User: How does a nanobody grip a surface where glycines, alanines and prolines offer little to hold, and acidic side chains prefer to stay in water? That is the problem at this site on a eukaryotic 5-hydroxyisourate hydrolase.

Target: MVRITSHVLDLGLGRPASGVPVRLERKAGNGWEPVGADGLTTDGDGRVPDLTAGQVGGGDAVGAFRLTFATGGYLAEQHHQTEPFYPEVVITFSVGRQQADQHFHIPLLLSPYGYSSYRGS

Starting nanobody: ELQLVESGGGLVQAGGSLTVSCAASGFTFRYWAMGWSRQAPGKERELVAGIGRDGSINYADTVKGRFTISRDNAKNTLYLQMNSLKPEDTAMYYCARGGFDTRREEYYQYWGQGTQVTVSG

This is the structural model for those sequences.
Amino acid sequence: MVRITSHVLDLGLGRPASGVPVRLERKAGNGWEPVGADGLTTDGDGRVPDLTAGQVGGGDAVGAFRLTFATGGYLAEQHHQTEPFYPEVVITFSVGRQQADQHFHIPLLLSPYGYSSYRGS
Amino acid sequence: ELQLVESGGGLVQAGGSLTVSCAASGFTFRYWAMGWSRQAPGKERELVAGIGRDGSINYADTVKGRFTISRDNAKNTLYLQMNSLKPEDTAMYYCARGGFDTRREEYYQYWGQGTQVTVSG
């Protein structure tokens, strides 16, 4: 079973970003379908647990996935952006056949006008 | 301070119509998903309709074709138009805020005080 977790850090304020909704989708044909928990919200430490909810295995664990972070509300409230520059952030990544039982930890480092993401541990 | 204030509930005859509304304040309304849940006496609360930031909409099967959810982002107001009302629609109706339009009630984080809808006959 593939596991996919995330962590949102607010680099502008130097603290975890709590209350950020996060959704995981898998590529299916020409579109995207929700998988696992159908969205979670970051906790007080800025973390979401495994978004797959233990429900993604075998051939379904191989292919393209994307995380959507609904950052607009957070940025409007915590950074006072009347029109948040990032209403959302989408990170697309792939899982190969040899990775189908691995853990993918994919944090979002968020600032008002910049972000980065990587595969962590 | 975040507030969700429902109104428009009341007594209505079976087959009738009623619109409830929710006034939102203390957050940037347009950047959040919103929903309606209901709770009948002695029953668990259930999500009946959700509307996303992008205008995407979902309904519980028990209300499809009879209920219409909508939002007015300029007025920070959420609506539920209820047609063809049945006695089993009798419940306290709650406005809710979440990050995505989802069928899962646990992904809505904040709730109003509710407005009572009673369907007689």
């Amino acid at each position: 079973m593939v596991r996919i977790t995330s962590h949102v850090l607010d680099l502008g304020l130097g603290r975890p970003a709590s209350g950020v909704p996060v959704r995981l989708e898998r590529k299916a044909g020409n579109g995207w379908e929700p998988v696992g928990a159908d969205g979670l919200t970051t906790d007080g430490d800025g973390r979401v647990p495994d978004l797959t909810a233990g429900q993604v295995g075998g051939g379904d664990a191989v292919g393209a996935f994307r995380l959507t972070f609904a950052t607009g509300g957070y940025l409007a409230e915590q950074h006072h952006q009347t029109e948040p520059f990032y209403p959302e952030v989408v990170i697309t990544f792939s899982v190969g056949r040899q990775q189908a039982d691995q853990h993918f930890h994919i944090p979002l480092l968020l600032s008002p006008y910049g972000y980065s993401s990587y595969r962590g541990s | 301070e975040l507030q969700l204030v429902e109104s428009g509930g009341g007594l209505v005859q079976a087959g009738g119509s009623l619109t409830v509304s929710c006034a939102a304040s203390g957050f940037t309304f347009r950047y959040w998903a919103m929903g309606w849940s209901r709770q009948a006496p002695g029953k668990e609360r259930e999500l009946v309709a959700g509307i996303g930031r992008d205008g995407s909409i979902n309904y519980a099967d028990t209300v499809k074709g009879r209920f219409t959810i909508s939002r007015d982002n300029a007025k920070n107001t959420l609506y539920l138009q209820m047609n063809s009302l049945k006695p089993e629609d009798t419940a306290m109706y709650y406005c809710a805020r979440g990050g995505f339009d989802t069928r899962r009630e646990e992904y809505y984080q904040y709730w109003g005080q509710g407005t009572q809808v009673t369907v007689s006959g």

Model: It must cover nonpolar surface while compensating polar groups for the water they lose. All structures and binding outcomes here are predictions, with no measurements behind them. Mutations are always in the nanobody, and numbering runs sequentially along each chain, not by an antibody scheme. The starting design, our first baseline, has no reliable bound position.

User: Up, down or flat: predicted binding after Thr102Ile?

Model: Down. This CDR3 side chain loses its hydroxyl and becomes more hydrophobic, but neither version can be placed reliably, so no contact explains the drop. The baseline stays.

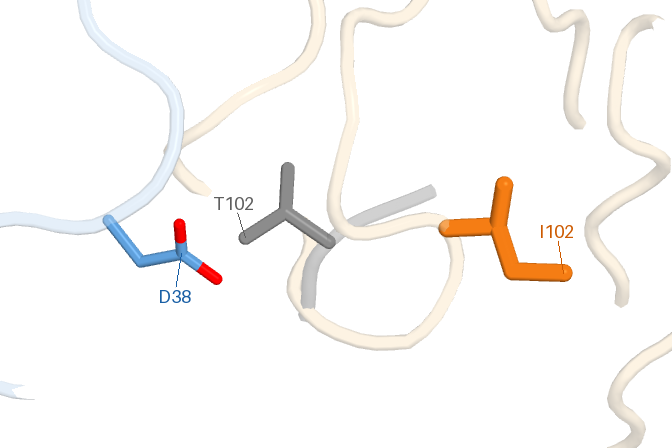
Thr102Ile near target Asp38, with the old side chain gray, the new one orange and target residues blue. Here and below, any dashes link polar atoms that lie close in one sampled model; the text goes by what most predictions agree on, which may be fewer bonds.

User: Claim: Phe29Leu with Tyr107Asn binds better than the baseline. Agree or disagree?

Model: Agree, it is predicted to bind better, and both mutations carry forward. A credible pose appears, with Asn107 in CDR3 against target Gly39, while Leu29 in CDR1 makes no lasting contact. Neither can be credited alone.

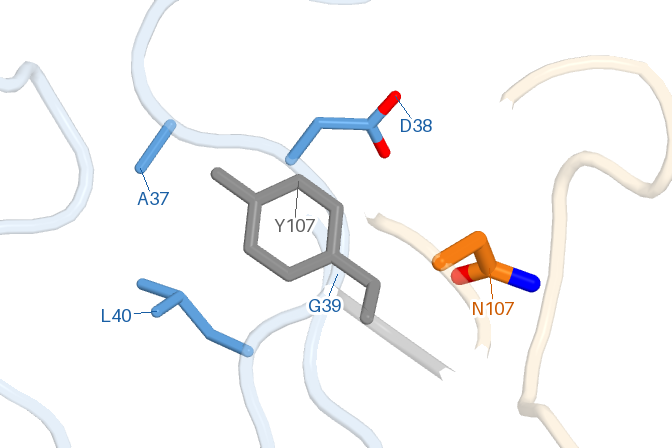
Tyr107Asn with target Ala37, Asp38, Gly39 and Leu40.

User: How does Gly26Gln with Asp101Gly stack up against the baseline?

Model: Ahead in predicted binding, so this becomes the baseline. Position 26 in CDR1 grazes target Glu77 either way. Asp101 in CDR3 sits near target Asp38, whereas Gly101 just brushes target Arg23. Relief of repulsion between the acids is plausible, though this round doesn't isolate it.

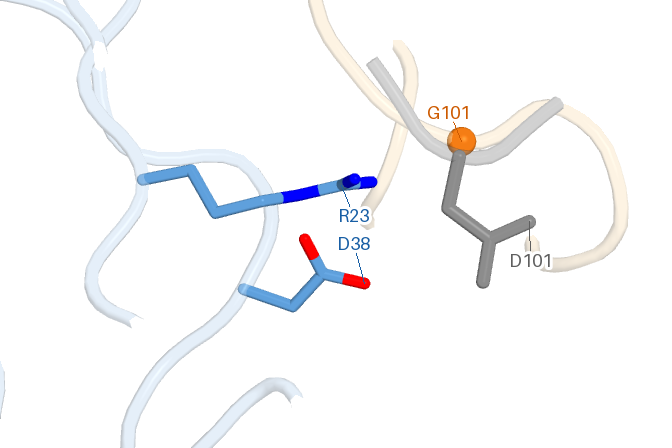
Asp101Gly with target Arg23 and Asp38.

User: Is Gly101Asp with Arg104Ser likely to make the nanobody stickier?

Model: No, it is predicted to be less sticky, and both are dropped. Position 101 loses its light touch on target Arg23, and position 104 has no steady contact either way. Nanobody Glu106 gains packing on target Asp38, and Asn107 a hydrogen bond to the target's Gly39 backbone, so contacts don't explain the decline. A more negative CDR3 may suit this acidic neighborhood poorly.

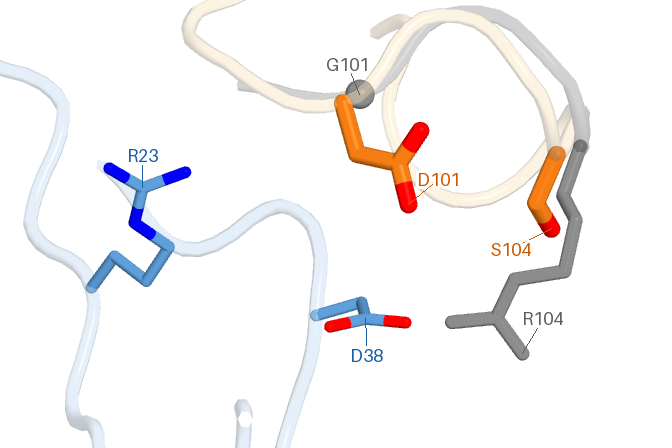
Gly101Asp and Arg104Ser with target Arg23 and Asp38.

User: Up, down or flat after Gln26Asn with Trp32Asn?

Model: Far down in the prediction, with no dependable pose, so the baseline holds. Gln26 only grazes target Glu77, but Trp32 in CDR1 lies against target Pro21 and Gly73 and hydrogen-bonds to Glu77. Losing that broad ring is the likelier cause.

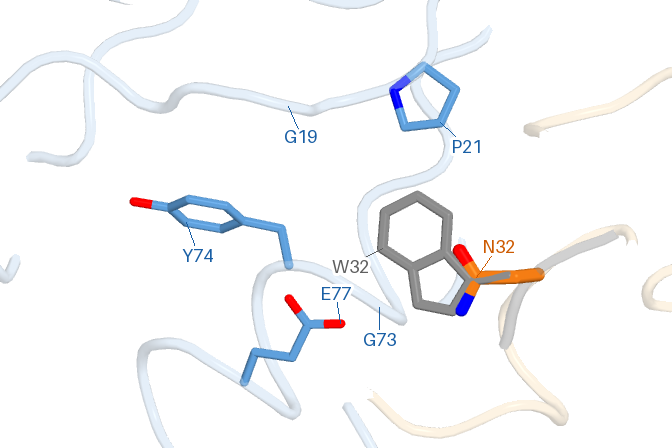
Trp32Asn laid onto the earlier pose, with target Pro21, Gly73 and Glu77.

User: Claim: Tyr31Thr with Arg53Lys improves binding. Agree?

Model: Disagree; modelled binding is far worse, the pose is uncertain, and neither is kept. Tyr31 in CDR1 covers target Gly72, Gly73, Ala76 and Pro84 and hydrogen-bonds to the Thr82 backbone, a reach threonine probably lacks. Arg53 in CDR2 rests on target Ala70 and forms a salt bridge with Glu88, so either mutation could contribute.

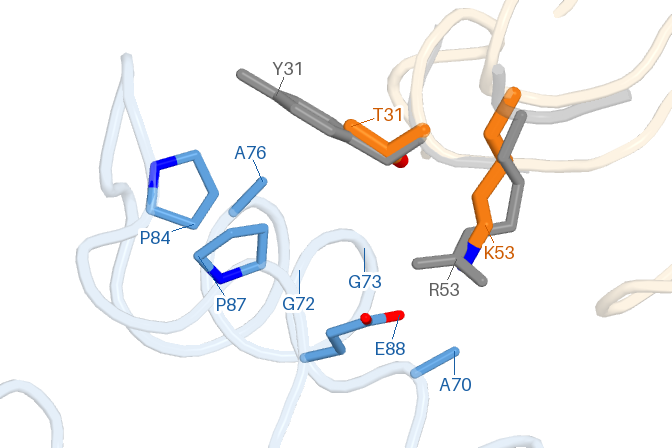
Tyr31Thr and Arg53Lys laid onto the earlier pose, with target Ala70, Gly73, Pro84 and Glu88.

User: How does Trp32Lys with Phe100Trp compare with the baseline?

Model: Far behind in predicted binding, with no convincing placement, so both are discarded. Lysine removes the ring over target Pro21 and Gly73. Phe100 in CDR3 nestles against target Pro21, Val22, Arg23, Thr68 and Ala70, where tryptophan may be too bulky. The effects can't be separated.

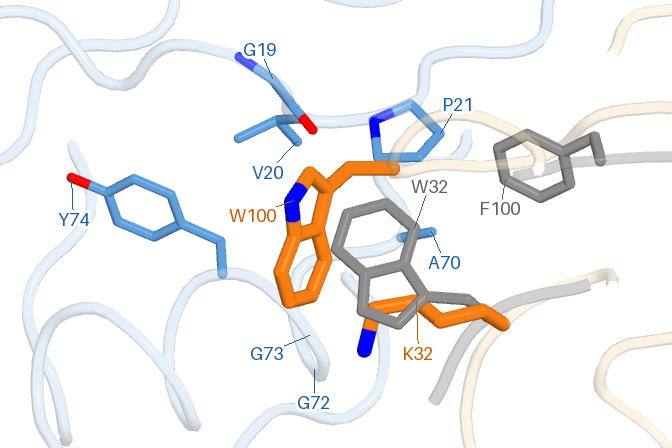
Phe100Trp and Trp32Lys laid onto the earlier pose, with target Pro21, Ala70 and Gly73.

User: Is Gly98Thr likely to make it stickier?

Model: No, it is expected to be far less sticky, so glycine stays. Gly98 has no steady target contact, yet the variant loses its reliable pose. Perhaps CDR3 needs glycine's small size or backbone freedom here.

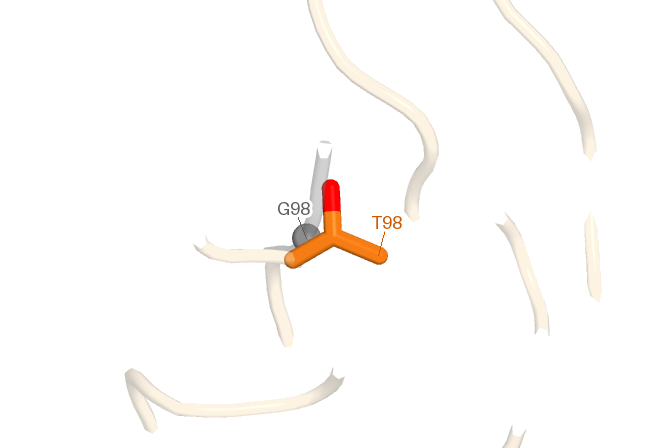
Gly98Thr laid onto the earlier pose, with no target residue close enough to draw.

User: Binding after Ile57Thr: up, down or flat?

Model: Flat, as predicted binding goes, and the baseline is unchanged. Neither side chain at this CDR2 position engages the target. Elsewhere, nanobody Gln109 gains a hydrogen bond to target Thr41, while Tyr31 loses its bond to the target's Thr82 backbone.

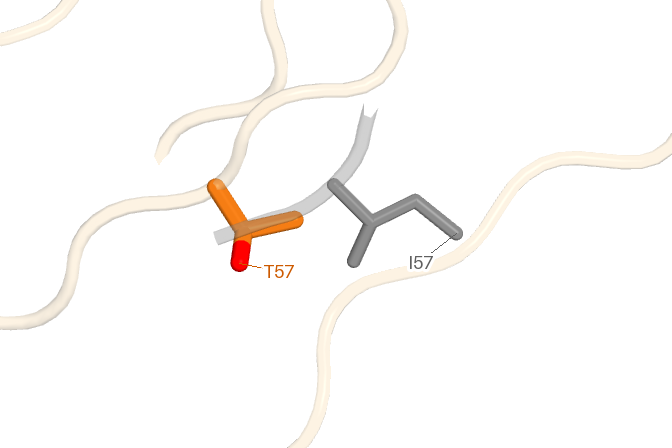
Ile57Thr, with no target residue close enough to draw.

User: Claim: Phe100Leu with Glu106Leu makes a better binder. Agree or disagree?

Model: Disagree; computed binding is far worse, no clear pose remains, and both are dropped. Glu106 merely skims target Gly39, so suspicion falls on position 100. Leucine is hydrophobic but may not reproduce the ring's fit between target Pro21 and Ala70.

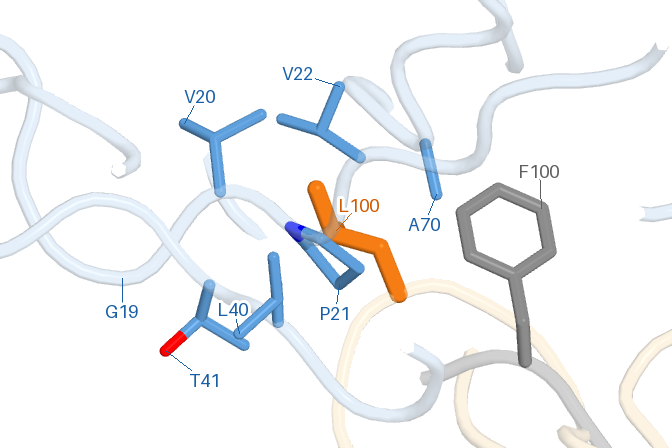
Phe100Leu laid onto the earlier pose, with target Pro21, Val22 and Ala70.

User: Where does Phe27Asn with Trp32Gln stand against the baseline?

Model: Far behind in the prediction, without a trustworthy pose, so neither carries forward. Phe27 leans on target Glu77, and Trp32 on target Pro21 and Gly73. Amides can hydrogen-bond, but probably can't replace the packing of these CDR1 rings.

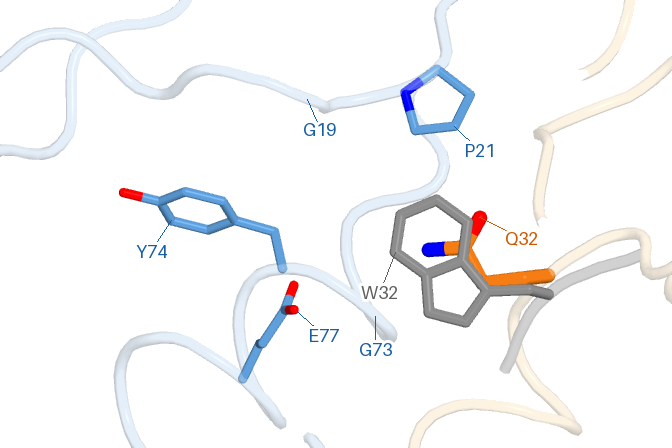
Trp32Gln with target Pro21, Gly73 and Glu77.

User: Would Arg30Asn with Gly99Leu make it stickier?

Model: No, it is modelled as far less sticky and can't be placed reliably. Asparagine gives up Arg30's salt bridge with target Glu83, while leucine adds bulk where Gly99 just touches target Pro21. Either could hurt, and the baseline stays.

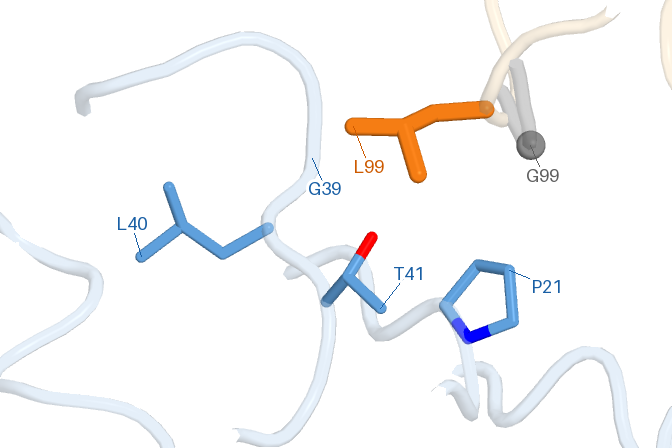
Gly99Leu with target Pro21, Gly39, Leu40 and Thr41.

User: Up, down or flat after Arg53Ile?

Model: Predicted binding is up, and Ile53 joins the baseline. Arginine's salt bridge with target Glu88 disappears, and its packing on target Ala70 dwindles to a light touch. The contacts don't explain the gain, but this salt bridge appears dispensable.

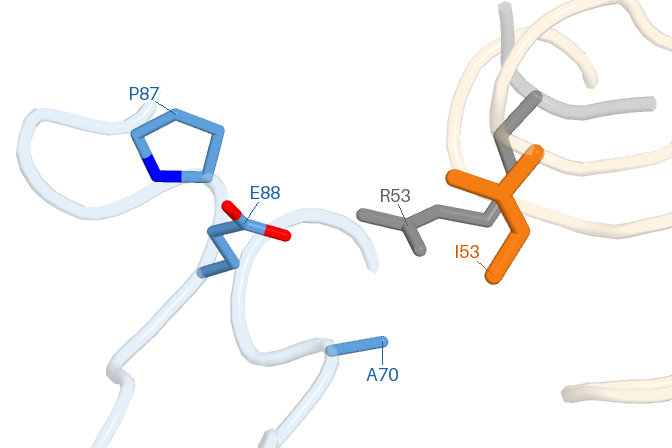
Arg53Ile with target Ala70, Pro87 and Glu88.

User: Claim: Trp32Arg binds better than the baseline. Agree?

Model: Disagree; it is predicted to bind far worse and is dropped. Arg32 forms a salt bridge with target Glu77 and a hydrogen bond to the Gly19 backbone, but the packing on target Pro21 and Gly73 goes. The pose shifts, and nanobody Arg97 loses its own salt bridge with Glu77. The new polar contacts apparently can't compensate.

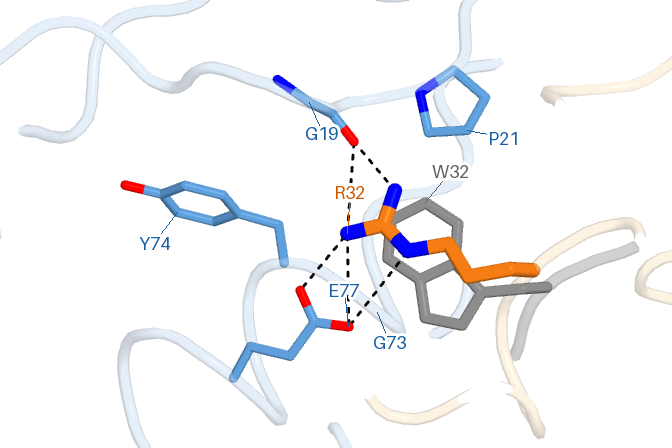
Trp32Arg with target Gly19, Pro21, Gly73 and Glu77.

User: How does Trp32Leu stack up?

Model: Far behind in computed binding, with no settled pose, so tryptophan stays. Leucine has neither a flat ring to cover target Pro21 and Gly73 nor a side-chain NH for target Glu77. Hydrophobicity alone seems insufficient.

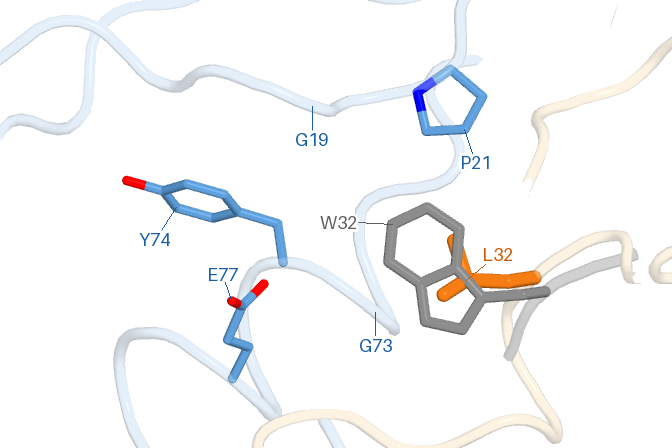
Trp32Leu with target Pro21, Gly73 and Glu77.

User: Is Thr102Gly with Asn107Tyr likely to make it stickier?

Model: No, it is predicted to be far less sticky, and neither is kept. Position 102 has no lasting contact either way. Asn107 only grazes target Asp38, whereas Tyr107 packs against it and hydrogen-bonds to it, and Trp32 gains packing on target Glu77. These gains don't explain the loss; glycine might loosen CDR3, or tyrosine might distort it.

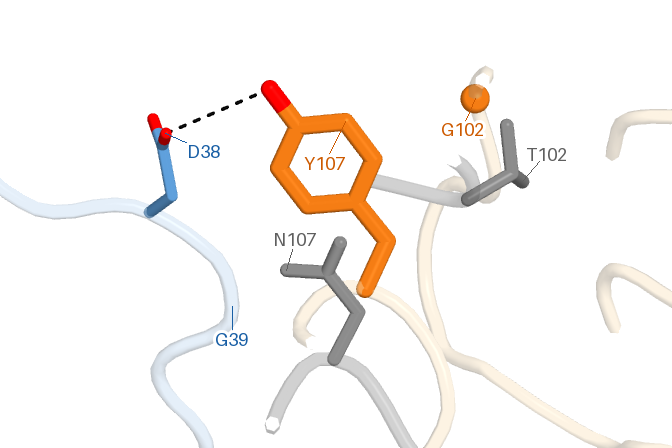
Asn107Tyr and Thr102Gly with target Asp38 and Gly39.

User: Up, down or flat after Asn58Tyr with Gln109Lys?

Model: Flat in the prediction, so the baseline holds. Position 58 in CDR2 stays clear of the target, and Lys109 in CDR3 loses glutamine's faint contact with target Thr41. Ile53 gains packing on target Pro21 and Gly101 a backbone-to-backbone hydrogen bond with target Asp38, while Tyr31 comes off target Ala76.

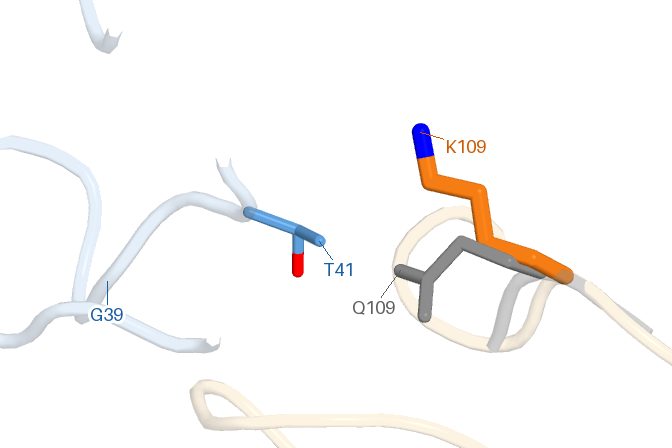
Gln109Lys with target Gly39 and Thr41.

User: Claim: Glu105Leu with Gln109Lys beats the baseline. Agree or disagree?

Model: Agree, modelled binding is better, and both are kept. Position 105 has no steady contact before or after, and Lys109 skims target Gly39 as well as the Thr41 that glutamine brushes. Trp32 gains packing on target Glu77, and Asn107 on target Gly39. A more positive CDR3 may suit the acidic surface, though neither mutation is tested alone.

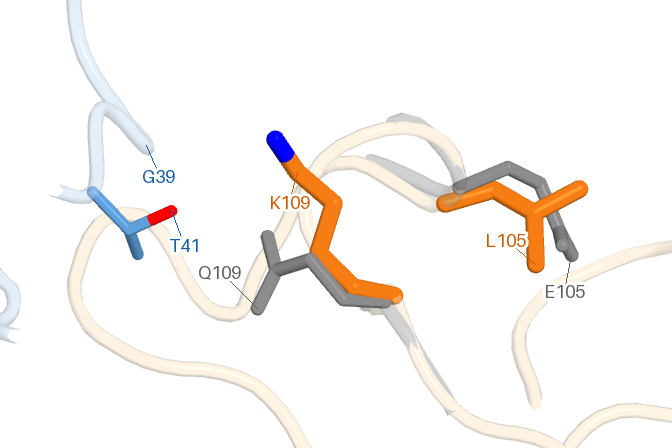
Gln109Lys and Glu105Leu with target Gly39 and Thr41.

User: Which design is best overall?

Model: This latest baseline, carrying Gly26Gln, Phe29Leu, Arg53Ile, Asp101Gly, Glu105Leu, Tyr107Asn and Gln109Lys. It is predicted to bind far better than the start, with a confidently modelled interface.

Final nanobody: ELQLVESGGGLVQAGGSLTVSCAASQFTLRYWAMGWSRQAPGKERELVAGIGIDGSINYADTVKGRFTISRDNAKNTLYLQMNSLKPEDTAMYYCARGGFGTRRLENYKYWGQGTQVTVSG

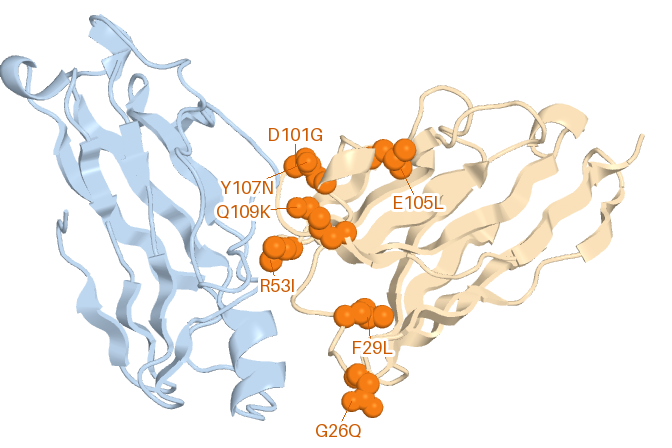
The whole final complex, with the target pale blue, the nanobody pale orange and side chains that differ from the start as orange spheres.

User: What does this target want from a binder?

Model: The predictions favor aromatic rings over its small residues: nanobody Tyr31 on target Gly72, Gly73, Ala76 and Pro84; Trp32 on target Pro21 and Gly73, with a hydrogen bond to Glu77; and Phe100 on target Pro21, Val22, Arg23 and Ala70. Phe27 adds packing on target Glu77. The case is firmest for Trp32, since the others change only alongside a second mutation.

Around those rings, the favored design meets acids with positive or polar groups. Nanobody Arg30, Arg97 and Arg104 pair with target Glu83, Glu77 and Asp38 respectively, and nanobody Asn107 also hydrogen-bonds to Asp38.

The predictions argue against replacing those rings or putting threonine at nanobody Gly98 and, more tentatively, against bulk at Gly99, tyrosine at 107 or extra negative charge in CDR3. They also caution against chasing new hydrogen bonds or salt bridges at the expense of aromatic packing.